Designing a minibinder against a small zinc finger protein

The target is the small CPxCG-related zinc finger protein from the Terrabacteria group: MEEPEPLYVDCRTCGSAVPTGLRLTIQIYELDPEEGRELTCPNCGTRDTYTKATFHILSTTIIR

The starting binder is: SPEKALRYMKDQYDQLKDDFEDIREEVEKTGDVSDLRKLKRNVEIYHRKYKEVADYYINELGDVSDEMEDEFYDVLDDMEDLRDKIEDLLAAH

Co-folded model of the target and the binder:
Amino acid sequence: MEEPEPLYVDCRTCGSAVPTGLRLTIQIYELDPEEGRELTCPNCGTRDTYTKATFHILSTTIIR
Amino acid sequence: SPEKALRYMKDQYDQLKDDFEDIREEVEKTGDVSDLRKLKRNVEIYHRKYKEVADYYINELGDVSDEMEDEFYDVLDDMEDLRDKIEDLLAAH
Repeated sequence: MEEPEPLYVDCRTCGSAVPTGLRLTIQIYELDPEEGRELTCPNCGTRDTYTKATFHILSTTIIR
Repeated sequence: SPEKALRYMKDQYDQLKDDFEDIREEVEKTGDVSDLRKLKRNVEIYHRKYKEVADYYINELGDVSDEMEDEFYDVLDDMEDLRDKIEDLLAAH
């Protein structure tokens, strides 16, 4: 059984991948879409709040 | 709830479809398929997860109406169609 992929957001300030600490599990689909999760960008240090609508696996991060 | 799960699945599919349209345009201009291969991997990962989510609600919990069951199968079909389009484009290049 393979491990689920880690989930990231794109930092609103610099665009770097910010780890959410979550993985792509069935439970992600049950998360409240309005629930905010506060994350700090490891590249620029900006602290912001993200919802699951912005979560992605790393290979989804697209060009430009 | 199955309604929230379906909405999230549909929103994820819409994002992947938009990514495919952008990548298709790039492939047609440049012939470079590297981003298309990355998208294929992502679509395969999401498609496998979509099957798990649908199975969970339809079969394990049994907490869906016939209409919602149809919606789960519809979004699975959408993802399969997207995977097929990606594979067709890769085969052409």

Every structure and effect here is a computed prediction, and none has been confirmed by experiment.

Design 1. Q: Should K38L+Y46L be avoided? A: Yes, predicted binding drops sharply. In the starting binder, both positions lie in helix 2, where Tyr46 rests against target Leu24 and Ile57 while Lys38 has no stable partner. The variant cannot be placed reliably on the target. Losing the broad aromatic ring is a plausible cause, though the substitutions are not separated.

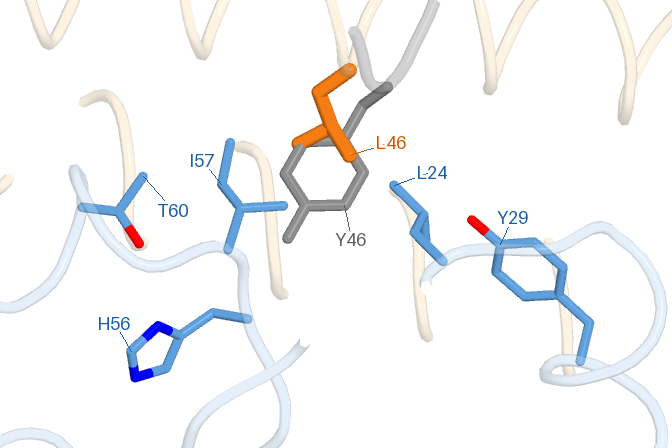
Y46L near target Leu24, Tyr29 and Ile57, with the old side chain gray, the new one orange and target residues blue. Dashes in these pictures mark polar contacts in a single prediction; some don't hold up in repeat predictions, and the text doesn't count them.

Design 2. Q: How does K4V+A5Y+Y8I+E26W bind compared with the running best? A: Far more weakly in the prediction, with no dependable binding mode. All these positions are in binder helix 1. Tyr8 normally touches target Ile28, Tyr29 and Lys52 and hydrogen-bonds to the Lys52 backbone, a bond isoleucine's side chain cannot make. A tyrosine replacing binder Ala5 could also crowd target Tyr29.

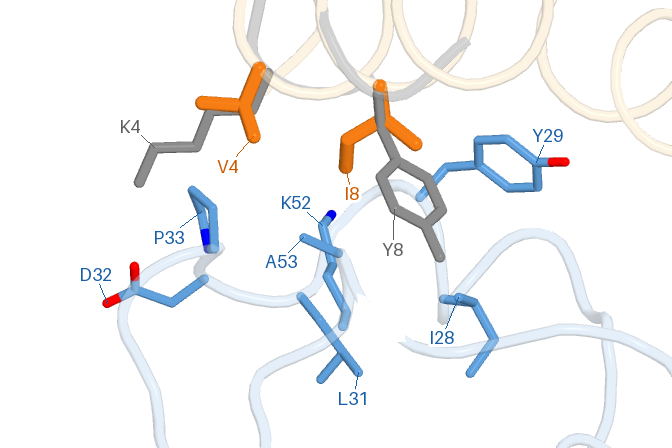
Y8I and K4V, laid onto the earlier pose, near target Ile28, Tyr29, Pro33 and Lys52.

Design 3. Q: K38E+R48Y+E52Q+Y56F would impair recognition of the target. True? A: True, predicted recognition is badly impaired, and no convincing complex forms. In binder helix 2, Glu52 and Tyr56 lie against target Ile26, and Arg48 grazes target Glu2. Their replacements could in principle keep such contacts, so the cause is unclear.

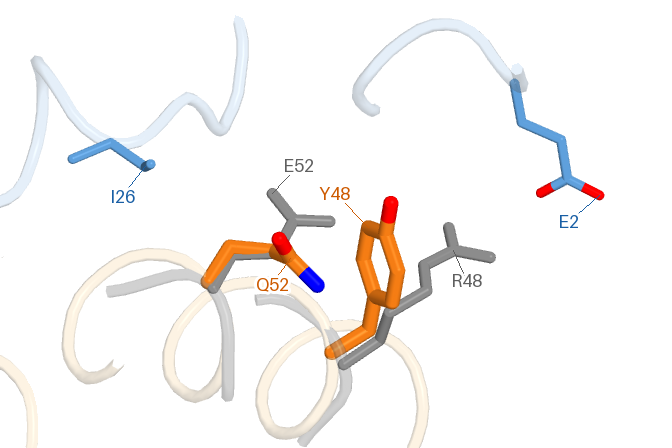
R48Y and E52Q, laid onto the earlier pose, near target Glu2 and Ile26.

Design 4. Q: Does K49S raise binding? A: It doesn't; it lowers predicted binding. Lys49, in binder helix 2, stretches across target Leu24, Thr25 and Tyr29 and hydrogen-bonds to the Leu24 backbone. Serine still touches Leu24 and bonds to Tyr29, but covers less surface. Binder Tyr57 gains contact with target Ile26, while binder Tyr8 and Gln12 lose their hydrogen bonds. The site seems to need a longer side chain.

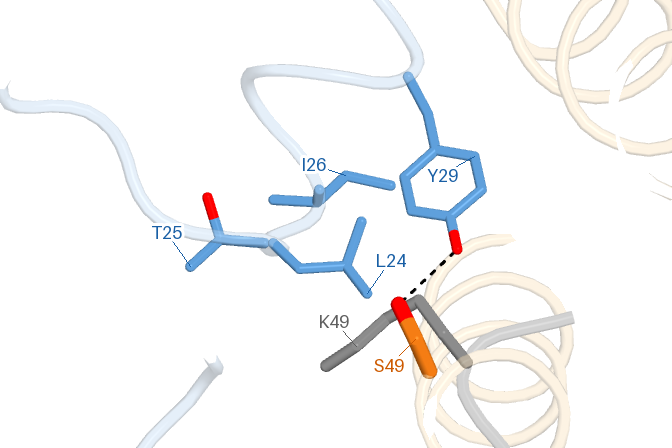
K49S beside target Leu24, Thr25, Ile26 and Tyr29.

Design 5. Q: Which direction does affinity move with L16Y? A: Downward, as modelled. Leu16, in binder helix 1, has no lasting target contact. Tyrosine only brushes target Arg64, which binder Gln15 now also meets. These contacts don't explain the decline; the larger ring may disturb the binder's own packing.

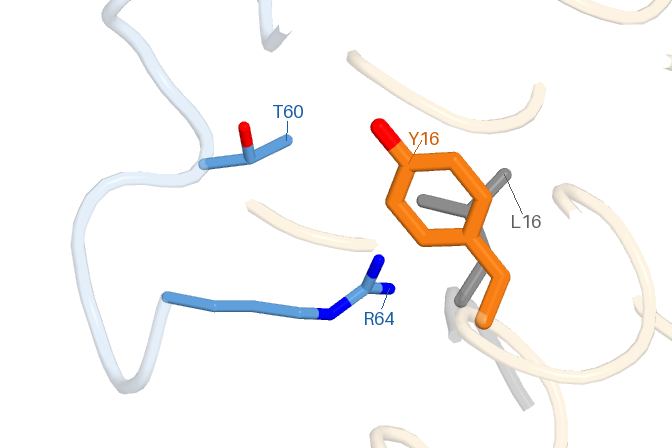
L16Y near target Thr60 and Arg64.

Design 6. Q: Does K4R cost us anything in binding? A: No, it gains predicted binding and becomes the running best. Lys4, early in binder helix 1, only skims target Tyr29 and Pro33. Arginine hydrogen-bonds to the backbone of target Glu30 and lies along Glu30, Asp32 and Pro33. Its flat, positive guanidinium group offers more hydrogen-bond donors, which probably suits this acidic stretch.

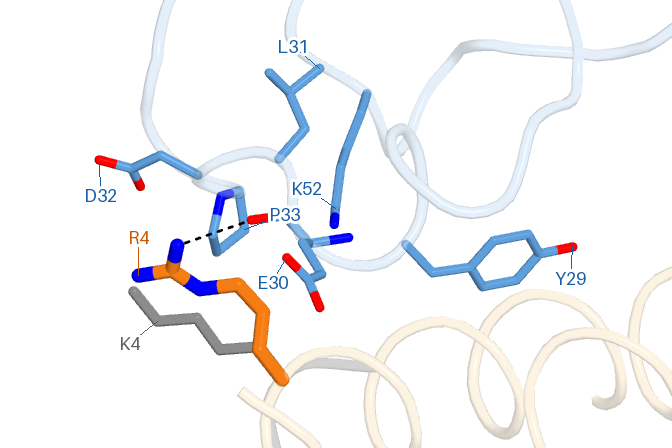
K4R beside target Glu30, Asp32 and Pro33.

Design 7. Q: Should S34T+K49M be avoided? A: Not necessarily; the pair is about neutral in the prediction and is not carried forward. Binder position 34, in helix 2, has no regular target contact either way. Met49 gives up lysine's bond to the Leu24 backbone but spans target Leu24, Thr25, Ile26 and Tyr29. Together with the serine result, this suggests that reach matters more here than charge.

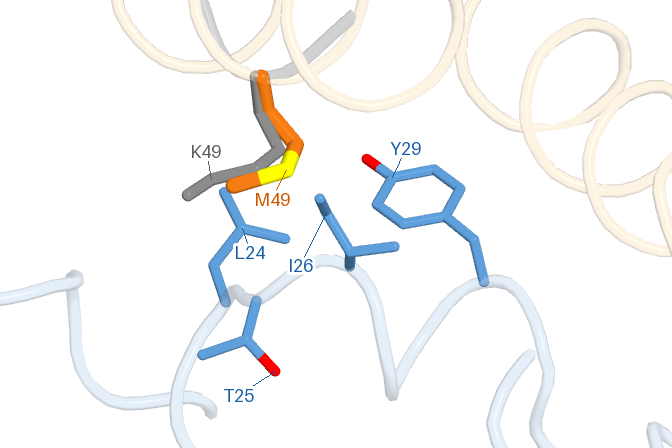
K49M beside target Leu24, Thr25, Ile26 and Tyr29.

Design 8. Q: How does A5I+V53T bind compared with the running best? A: It is expected to bind much more weakly, and its placement is uncertain. Binder Ala5 in helix 1 and Val53 in helix 2 both touch target Tyr29, and Val53 also meets target Ile26. Isoleucine may be too bulky, or threonine's hydroxyl may be unwelcome on this hydrophobic patch.

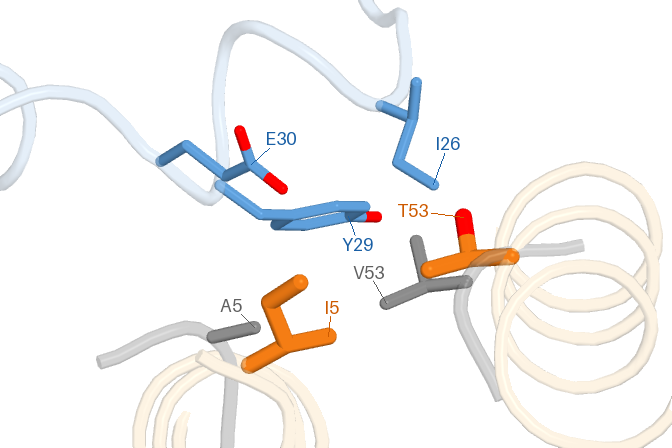
V53T and A5I near target Ile26, Tyr29 and Glu30.

Design 9. Q: Y8F+Q12M+D22E+N42Y would impair recognition. True? A: True, recognition is predicted to suffer greatly, leaving no trustworthy pose. The substitutions remove the binder groups that hydrogen-bond to the target: the Tyr8 hydroxyl to the Lys52 backbone, the Gln12 amide to Tyr29 and the Asn42 amide to Ser59. Any of these losses could matter. Binder Asp22 has no steady partner to lose.

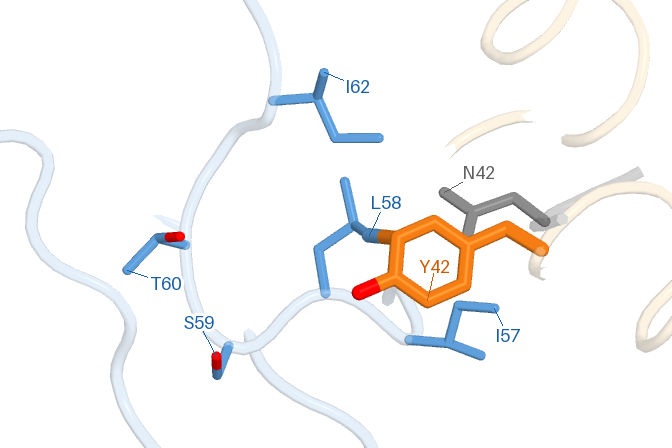
N42Y near target Ile57, Ser59 and Thr60.

Design 10. Q: Does Y8R+Q15I+D19L+K38E raise binding? A: It doesn't; computed binding falls steeply, with no reliable docking. The binder loses the Tyr8 ring, the Gln15 amide that bonds to the backbone of target Ala53, and the lysine at 38 that touches target Ile62. Arginine may also be repelled by target Lys52, but no substitution can be singled out.

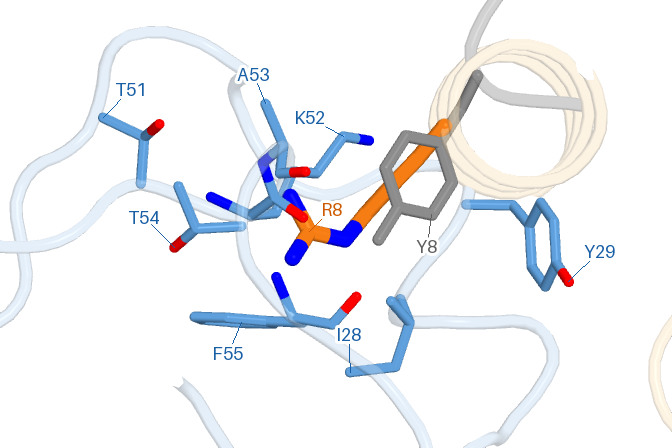
Y8R, laid onto the earlier pose, near target Ile28, Tyr29, Lys52 and Ala53.

Design 11. Q: Which direction does affinity move with K38M+K49M+Y57H+D78R? A: Upward in the prediction, making this the running best. Binder Met49 again covers target Leu24, Thr25, Ile26 and Tyr29, while Met38 trades Ile62 for glancing contacts with Leu58 and Thr60. Binder His57 keeps tyrosine's hydrogen bond to target Glu30, which the backbone of binder Ser1 now also engages. Binder Ala5 loosens from Tyr29, and Arg78 in helix 3 has no stable target contact. K49M was part of a neutral pair earlier, so the source of the gain is unresolved.

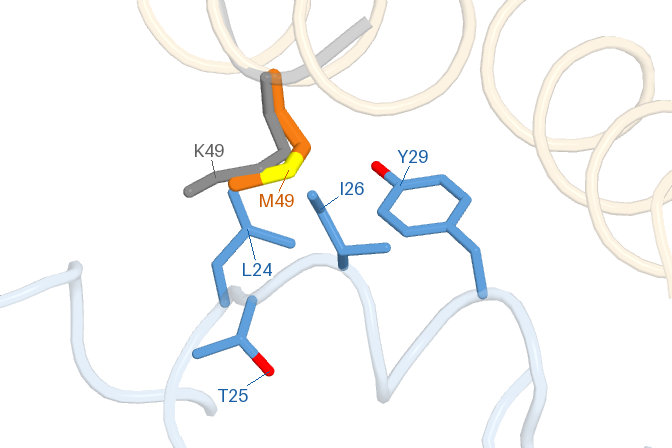
K49M beside target Leu24, Thr25, Ile26 and Tyr29.

Design 12. Q: Does A5S+Y8F+D19A+D35K cost us anything? A: Yes, much predicted binding is lost, along with any well-defined pose. Binder Ala5 and Asp35 make only faint contacts, and Asp19 leans on target Ile63. Phenylalanine keeps the ring of binder Tyr8 but cannot bond to the Lys52 backbone. That hydroxyl is again a suspect, though it is not tested alone.

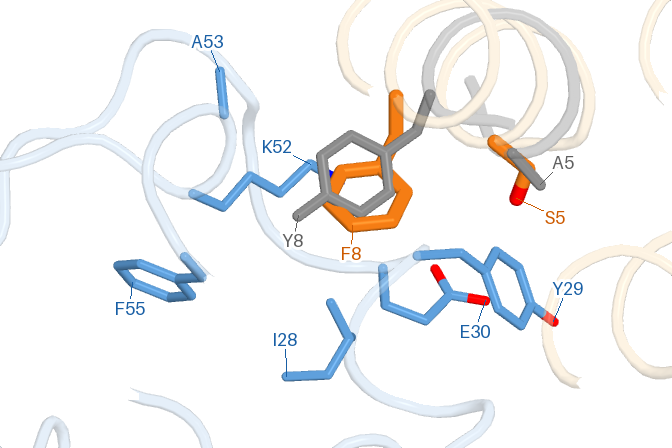
Y8F and A5S near target Ile28, Tyr29, Glu30 and Lys52.

Design 13. Q: Should R4Q+Q15V+M38Q+Y50V be avoided? A: Yes, modelled binding drops heavily and the complex is left uncertain. Binder Gln15 and Met38 touch the target only lightly, but Arg4 runs along target Glu30 to Pro33 and Tyr50 meets target Tyr29. Glutamine lacks arginine's charge and reach, and valine lacks tyrosine's broad face, so either could contribute.

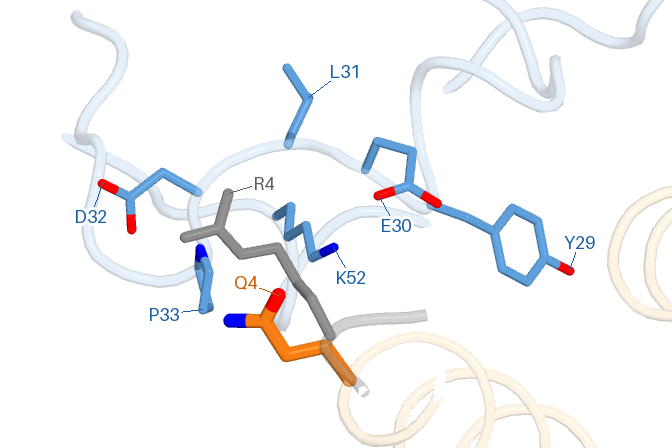
R4Q near target Glu30, Leu31, Asp32 and Pro33.

Design 14. Q: How does N42F bind compared with the running best? A: Far more weakly, by prediction. At this position in binder helix 2, asparagine and phenylalanine both contact target Ile57, so the contacts don't account for the drop. Tyrosine here was also part of a poor design, which suggests that a large ring fits less well than a small polar amide.

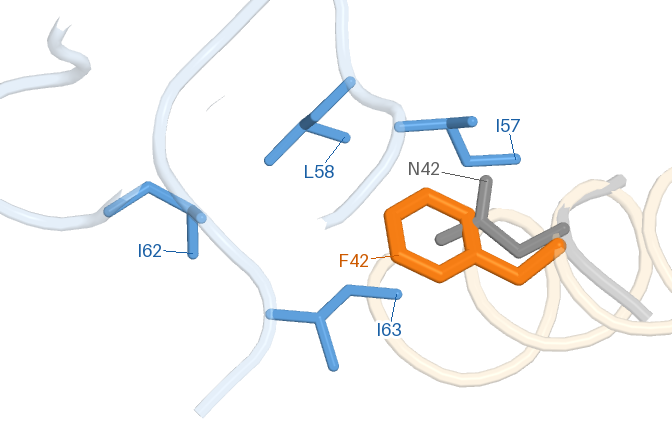
N42F near target Ile57, Leu58, Ile62 and Ile63.

Design 15. Q: Q15N+E26I would impair recognition. True? A: Not true; predicted recognition improves, and this becomes the running best. In binder helix 1, Asn15 gives up a faint contact with target Ala53, while the new Ile26 reaches target Ile62, which glutamate did not steadily touch. Binder Asp35 also gains a hydrogen bond to target Thr60. Hydrophobic packing on the target's tail is a plausible reason, though neither substitution is isolated.

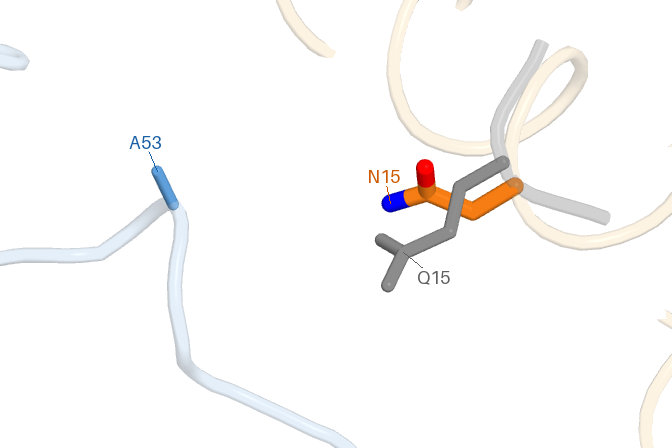
Q15N near target Ala53.

Design 16. Q: Does D35N+E67D raise binding? A: It doesn't; expected binding goes down. Asp35, in binder helix 2, hydrogen-bonds to target Thr60 and rests on Ile62, whereas asparagine only grazes Thr61, Ile62 and Ile63. Binder position 67, in helix 3, has no steady target contact before or after, making D35N the likelier cause.

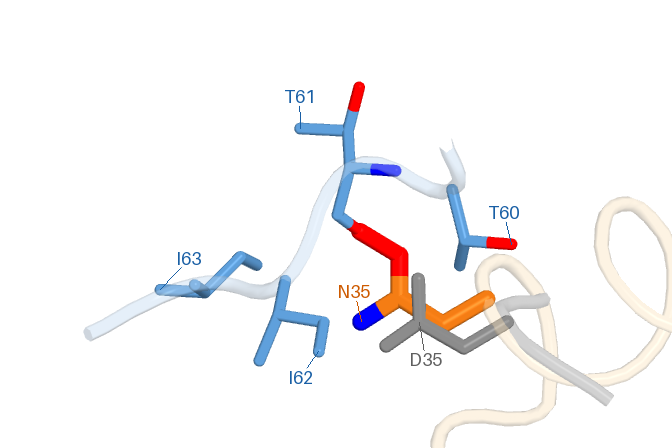
D35N near target Thr60, Thr61, Ile62 and Ile63.

Design 17. Q: Which direction does affinity move with D35N alone? A: Downward in the prediction, so this substitution is enough to do harm. The bond to target Thr60 disappears again, and binder Ile23 and Met38 lose their hold on target Ile63. A charged carboxylate probably accepts that hydrogen bond better than a neutral amide, helping to hold the tail in place.

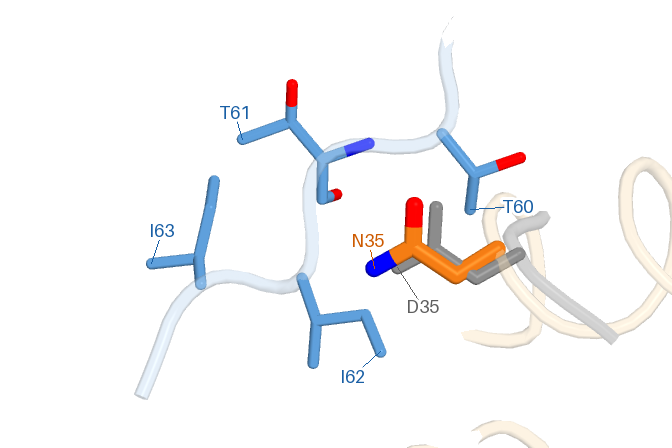
D35N alone near target Thr60, Thr61, Ile62 and Ile63.

The overall best is design 15, which carries K4R+Q15N+E26I+K38M+K49M+Y57H+D78R. It has a confidently modelled interface and is predicted to bind far better than the starting binder.

Its sequence is: SPERALRYMKDQYDNLKDDFEDIREIVEKTGDVSDLRMLKRNVEIYHRMYKEVADYHINELGDVSDEMEDEFYDVLDRMEDLRDKIEDLLAAH

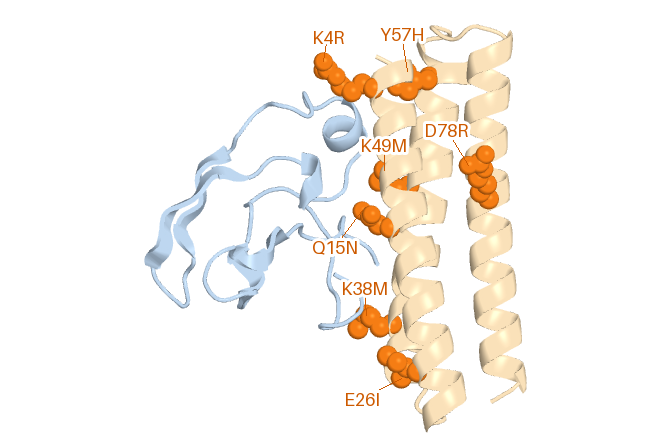
The whole final complex, with the target pale blue, the binder pale orange and side chains that differ from the start as orange spheres.

The predictions favor a binder that surrounds target Tyr29 and Ile26 with Tyr8, Met9, Gln12, Tyr50, Val53 and Tyr56, plus a long side chain, methionine or lysine, at 49. At the acidic stretch around target Glu30, they favor arginine at binder position 4, with a hydrogen-bonding histidine or tyrosine at 57. Binder Tyr46 and the small, polar Asn42 cover target Ile57, and binder Arg41 forms a salt bridge with target Glu5. Along the target's tail, they favor binder Asp35 bonded to Thr60, with hydrophobic Ile23, Ile26, Met38 and Leu39 against target Ile62 and Ile63.

Single substitutions argue against serine at binder position 49, tyrosine at 16, phenylalanine at 42 and asparagine at 35. Every design that replaces binder Tyr8 also fares far worse, always alongside other changes, so keeping its ring and hydroxyl is the cautious choice.